# Reading a minibinder's interface with a urease accessory protein

The target is a urease accessory protein from *Nocardioides zeae*, or possibly one domain of it.

Target sequence: MFPGAGASAQVIVQSGSGGIITGDRLRQRISVADGARAQVCGQGAVSVHRRGADAGAVEELELVATTGGHLENLAEPRLLHDDSDLEQHTRVELGQGTVLTVESVVVIGERCNYDSTLEVRVAGRLLARERTRFTGADLPAGTRAVGLLVLAGSGPSAPVVHEAEWVQWERAAAGGAAYGAVSRLPHGAGLAVRVAARDGAALRDAMDRAIGVVHRADGAPEISPS

Starting binder sequence: RRFRIRNELEYFVDDEDEVRFVLREVRRQFGGGELVEERRFDDDYRIYFYEFRRNGDVVVRARVTVRREGDRLRIVVEIPGD

The predicted pose of the binder on its target:
Amino acid sequence: MFPGAGASAQVIVQSGSGGIITGDRLRQRISVADGARAQVCGQGAVSVHRRGADAGAVEELELVATTGGHLENLAEPRLLHDDSDLEQHTRVELGQGTVLTVESVVVIGERCNYDSTLEVRVAGRLLARERTRFTGADLPAGTRAVGLLVLAGSGPSAPVVHEAEWVQWERAAAGGAAYGAVSRLPHGAGLAVRVAARDGAALRDAMDRAIGVVHRADGAPEISPS
Amino acid sequence: RRFRIRNELEYFVDDEDEVRFVLREVRRQFGGGELVEERRFDDDYRIYFYEFRRNGDVVVRARVTVRREGDRLRIVVEIPGD
């Protein structure tokens, strides 16, 4: 928890096994309400491994923000080794709240599969869904990492989007070892940021800078400091 | 040289202004795109085909379906990875 901006908390998530093994089903539900703010983060990259002929690993995540709640899920990258298979399902549920969530994948092997679905729901109704699927071999040469950042909120908790900063972010990503694109969600509900990067370091740099844009908009008044 | 990332994006909106907004944002996300075909079955069911080019070569093809579902319009963007 970081005191000072109303009720705030930081929760650090640790993996007891040091990774995710195929056949695992991991389920988390995180809910923030009543003007509270919470940030959930991990302690380091999470390896995804294959074990035998088991079905792929599945992560299910529900992120709920209501009544002015503000939830940030700053997940660590998942590292996909050969023969791993990772399926992710993320549901963002908004009832006058805000969610920032980050997904990152670093492709270590070529014989790995990734299938991720992220939903944004407002008052129980689906607003947007994004699905991305690839194998390690599907990625272009020189692209070994992929990231998604979604910032979404509803009603009075809809996030402020500073277009000029996001244009600058896109240009910086295009000039570096990463490609990045920002698209806005309908109803002024927020934005999605997608990154394809050479490696985990380039991905982390681009994603950290995107999180920085979000945090500056969240914590600062709309003025032009020098 | 095969590029096989598959993306499916789905949005629910209330009116035609919001459909145009979503189409603009999708086009922007892929670096601008050219509408190469539109099939309109009626006002509540339309399919748009876009080609996204880099140095003259088509690098992404997208099919965008707009269809009414109850009191909202559903927009599905499919990028088949071929």

The site takes in the target's strand from R125 to F134, the nearby L139 and P140, and a stretch from Y179 to H187. The binder has 82 residues, so every higher number here belongs to the target. Its first strand pairs with the target's strand, and its first helix lies alongside.

All structures and binding outcomes here come from computation rather than experiment. Each mutant is built on, and compared with, the reference: the best design so far.

## 1. What would you expect from F3V/E10K/F12S?

Expect weaker predicted binding. On the binder's strand, K10 trades a salt bridge with R129 for like charges side by side, a plausible cost. The smaller V3 only grazes P140, while S12 keeps the contacts with L126 and L127.

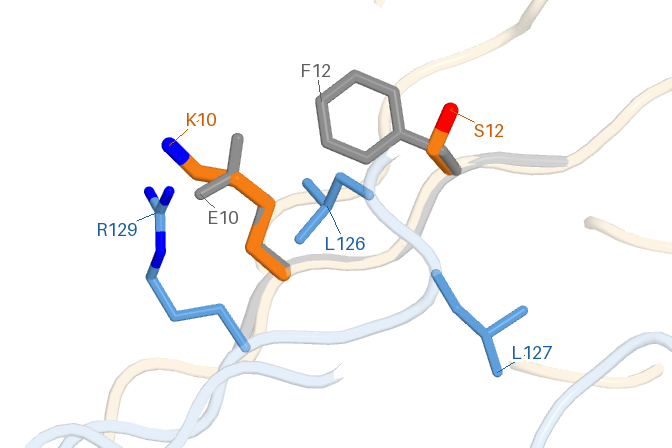
E10K and F12S beside target L126, L127 and R129, with old side chains gray, new ones orange and target residues blue. Throughout, dashed lines are the polar contacts of just the one model drawn; the discussion ignores those that don't recur across predictions.

## 2. What's the verdict on R2P/R4L/F12Y?

Favourable: predicted binding improves. Y12 preserves the packing on L126 and the backbone hydrogen bond to L127. In the opening loop, P2 and L4 make little contact, although R6 now packs against R133. Shedding positive charge near an arginine-rich strand may help, but the contacts offer no clear explanation. This mutant becomes the reference.

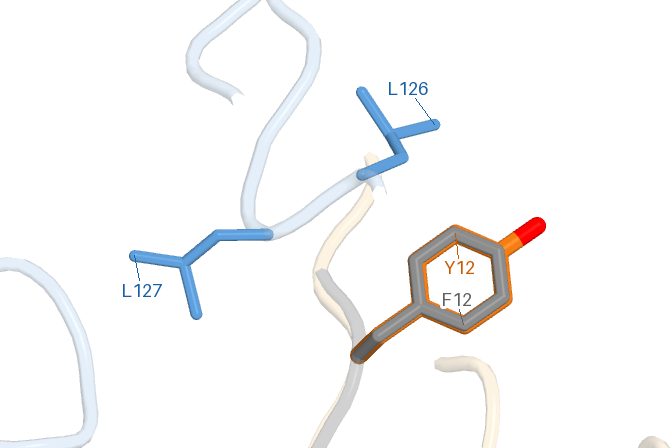
F12Y beside target L126 and L127.

## 3. What is the expected binding outcome of Y11M/F21L?

Probably much weaker binding. Y11 on the strand and F21 on the helix both rest against P186, and aromatic faces suit a proline ring. M11 still reaches P186 but loses A128, while L21 leaves both R184 and P186. E25 also loses its salt bridge with R184.

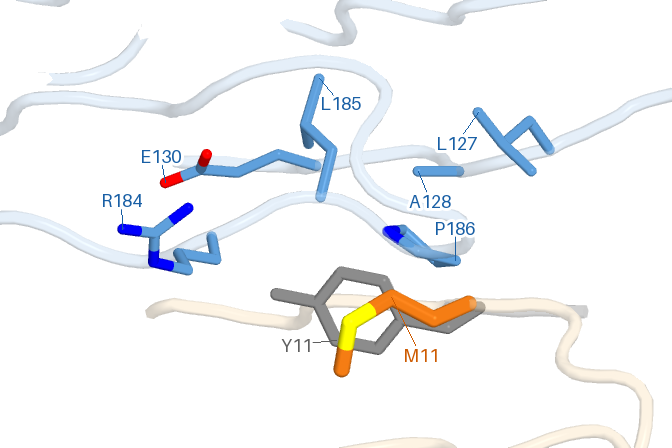
Y11M near target A128, L185 and P186.

## 4. What would you expect from P2R/V19L/E25D?

Expect weaker binding in the model. Positions 2 and 19 have no lasting target contact before or after. On the helix, D25 keeps a hydrogen bond to R184's backbone but loses the packing and salt bridge, perhaps because aspartate is a carbon shorter. F21 also slips off P186.

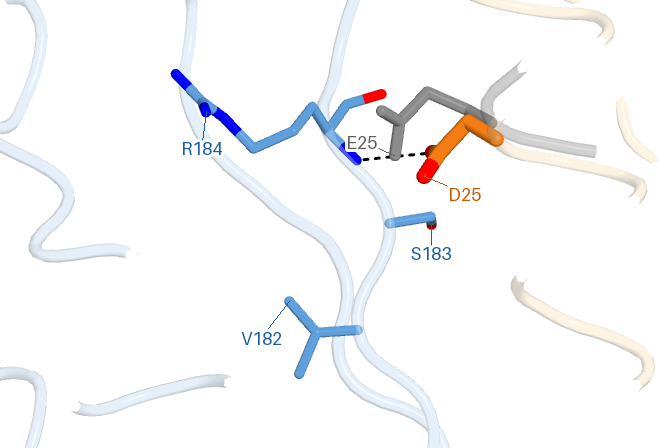
E25D beside target V182, S183 and R184.

## 5. What's the verdict on R6P/F30Y?

Favourable, with stronger predicted binding. P6 gives up arginine's salt bridge with D138 and backbone hydrogen bond with R133, packing instead on E130 and R194. The loop rearranges: F3 takes over F134 and L139 from I5, which moves onto T132. Proline's rigidity may favour this arrangement. The helix's Y30 only brushes Y179, though its contribution can't be separated. Both substitutions join the reference.

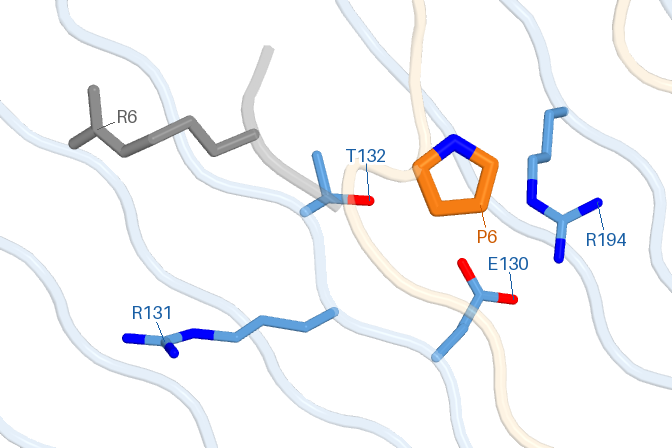
R6P near target E130, R131, T132 and R194, with the old binder laid onto the new pose.

## 6. What is the expected binding outcome of E18Y/E25W?

Probably a large drop in binding. Both helix positions find new partners: Y18 packs on L185 and P186, and W25 moves from R184 to V182 and S183. But the pose shifts, pulling F3 off F134 and L139, and I5 off T132. The bulky rings seem to gain local contacts at the expense of the overall fit.

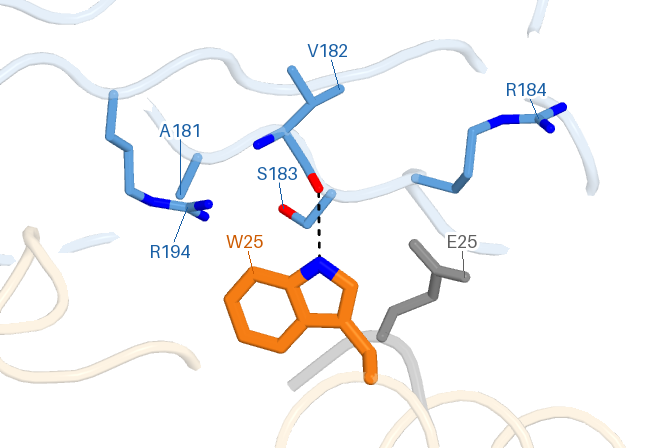
E25W beside target V182, S183 and R184.

## 7. What would you expect from N7D/V13E/R54L?

Expect far weaker predicted binding, with no reliable placement of the binder. In the reference, N7 hydrogen-bonds to the backbone of R131 and R133, V13 packs on P186, and R54, on the third strand, rests on Y179. Putting a charge against P186 could be costly, but without a trustworthy structure the cause stays open.

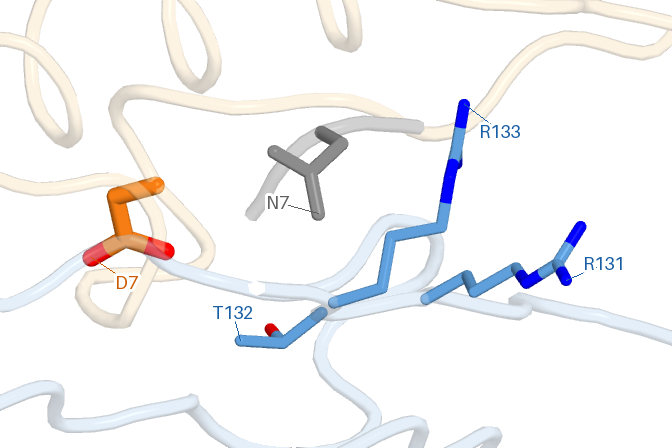
N7D near target R131, T132 and R133, with the mutant laid onto the reference's pose.

## 8. What's the verdict on Y11T/E25A?

Unfavourable, with much weaker predicted binding. T11 hardly reaches A128 and P186, and A25 has no polar tip to bond with R184's backbone. F21 and V22 lose P186 too, suggesting that strand and helix support each other around this proline.

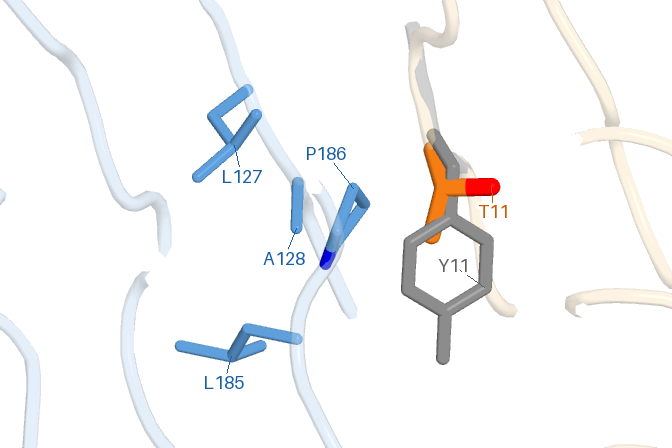
Y11T near target L127, A128, L185 and P186.

## 9. What is the expected binding outcome of E10Q/V13F?

Probably sharply diminished binding. Q10 retains the backbone pairing and packing with R129, but a neutral amide cannot form the salt bridge. F13 still packs on P186, while farther along I5 and N7 lose their packing on T132. Lost charge, added bulk or both may be responsible.

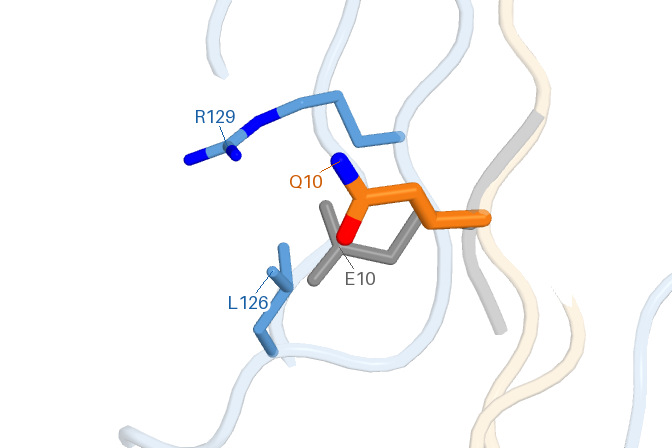
E10Q beside target L126 and R129.

## 10. What would you expect from R1M/R28K/Q29A?

Expect roughly unchanged predicted binding. At the helix's end, K28 loses arginine's salt bridge with E170 and hydrogen bond to V182, while A29 drops the hydrogen bonds to Y179, S183 and R194. M1 merely skims P140. These polar contacts look dispensable, perhaps because water can replace them. The reference stays.

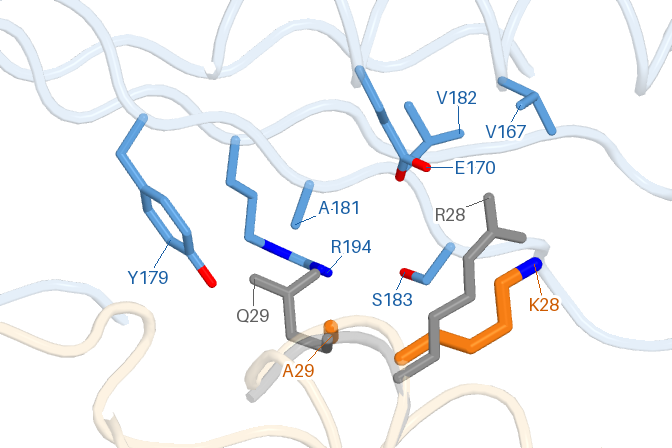
R28K and Q29A near target E170, Y179, V182, S183 and R194.

## 11. What's the verdict on F3Y/D14T/R72F?

Unfavourable: predicted binding weakens. Y3 keeps L139 and P140 but loses F134 and D138, so its hydroxyl may fit this largely hydrophobic patch poorly. T14 retreats from H187. On the fifth strand, F72 still packs on R125 but lacks the hydrogen bond to L126, and neighbouring D71 loses its salt bridge with R125.

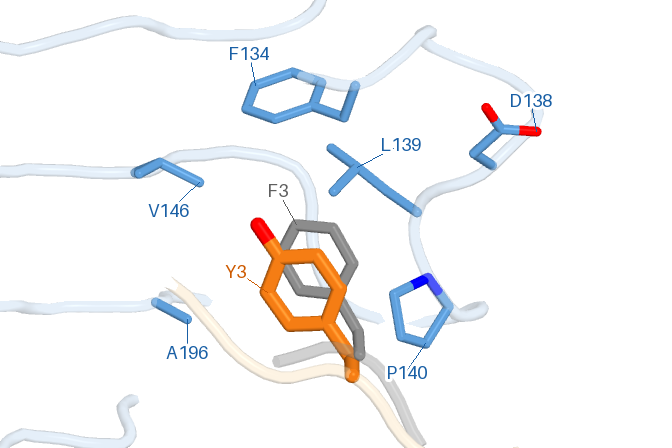
F3Y near target F134, D138, L139 and P140.

## 12. What is the expected binding outcome of Y12R/R28A?

Probably unchanged binding. Despite bringing positive charge near R129, R12 maintains the L126 packing and the L127 backbone bond, which needs no particular side chain. A28 leaves the target altogether, again suggesting that the E170 salt bridge adds little. Neither substitution is kept.

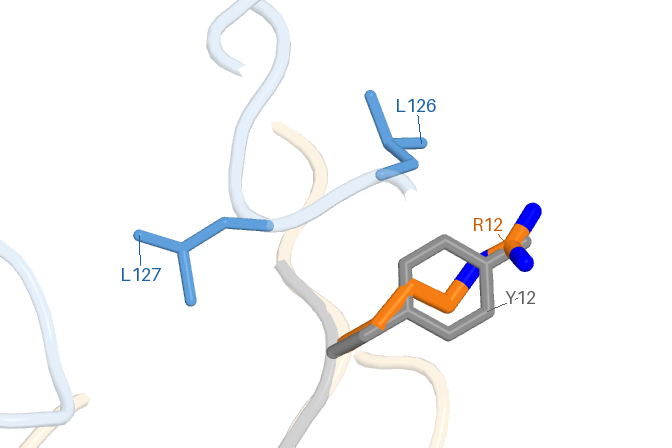
Y12R beside target L126 and L127.

## 13. What would you expect from F3I/E10D/D71E?

Expect a weaker predicted interaction. I3 picks up A196 but, like tyrosine, loses F134 and D138. D10 preserves the R129 salt bridge, whereas E71, in a loop, loses the one with R125. The contacts point towards positions 3 and 71 without clearing position 10.

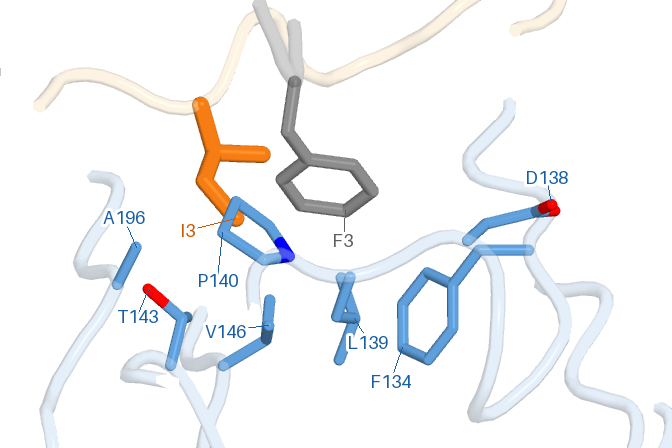
F3I near target F134, L139, P140 and A196.

## 14. What's the verdict on I5V/E10K/Q29M?

Unfavourable, with weaker modelled binding. The shorter V5 no longer reaches T132 or V146, and K10 again sets a positive charge against R129. Nearby, F3 loses F134 and E8 loses its salt bridge with R131. M29 sheds hydrogen bonds to S183 and R194, but so did the tolerated A29, making it a less likely cause.

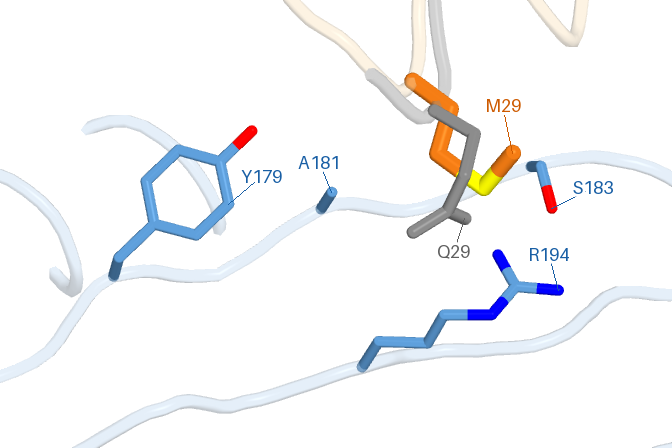
Q29M beside target Y179, S183 and R194.

## 15. What is the expected binding outcome of L9M/E25I?

Probably far weaker binding. On the strand, flexible M9 only brushes E130, where leucine packed. I25 packs on S183 and R184 but cannot make glutamate's hydrogen bond, hinting that packing alone isn't enough there. V22 also leaves P186, and E8 loses its R131 salt bridge.

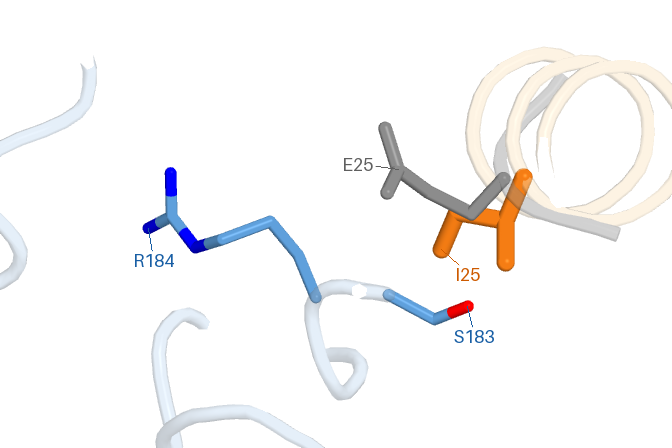
E25I beside target S183 and R184.

## What this target wants

The best design is mutant 5, carrying R2P/R4L/R6P/F12Y/F30Y. It has a confidently modelled interface and is predicted to bind far better than the start.

Final binder sequence: RPFLIPNELEYYVDDEDEVRFVLREVRRQYGGGELVEERRFDDDYRIYFYEFRRNGDVVVRARVTVRREGDRLRIVVEIPGD

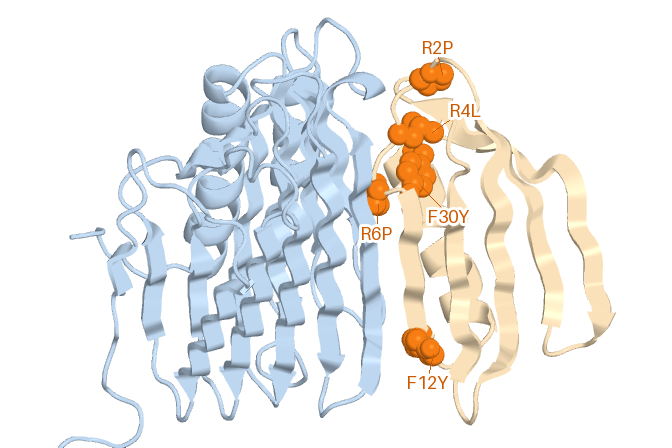
The final complex, with the target pale blue, the binder pale orange and side chains that differ from the start as orange spheres.

Every mutant changes several residues, so preferences at single positions are inferences. The predictions favour a binder strand paired with L127, R129 and R131, with acidic E8 and E10 facing the target's arginines. They favour aromatic Y11 and F21 with compact V13 and V22 around P186, and glutamate at 25 to reach R184. In the opening loop, they favour F3 against F134, L139 and P140, I5 against T132 and V146, and proline at 6.

Positions 12, 28 and 29 appear more forgiving. The predictions argue against removing or reversing the charge at 10, stripping the rings from around P186, and making position 25 shorter, bulkier or hydrophobic.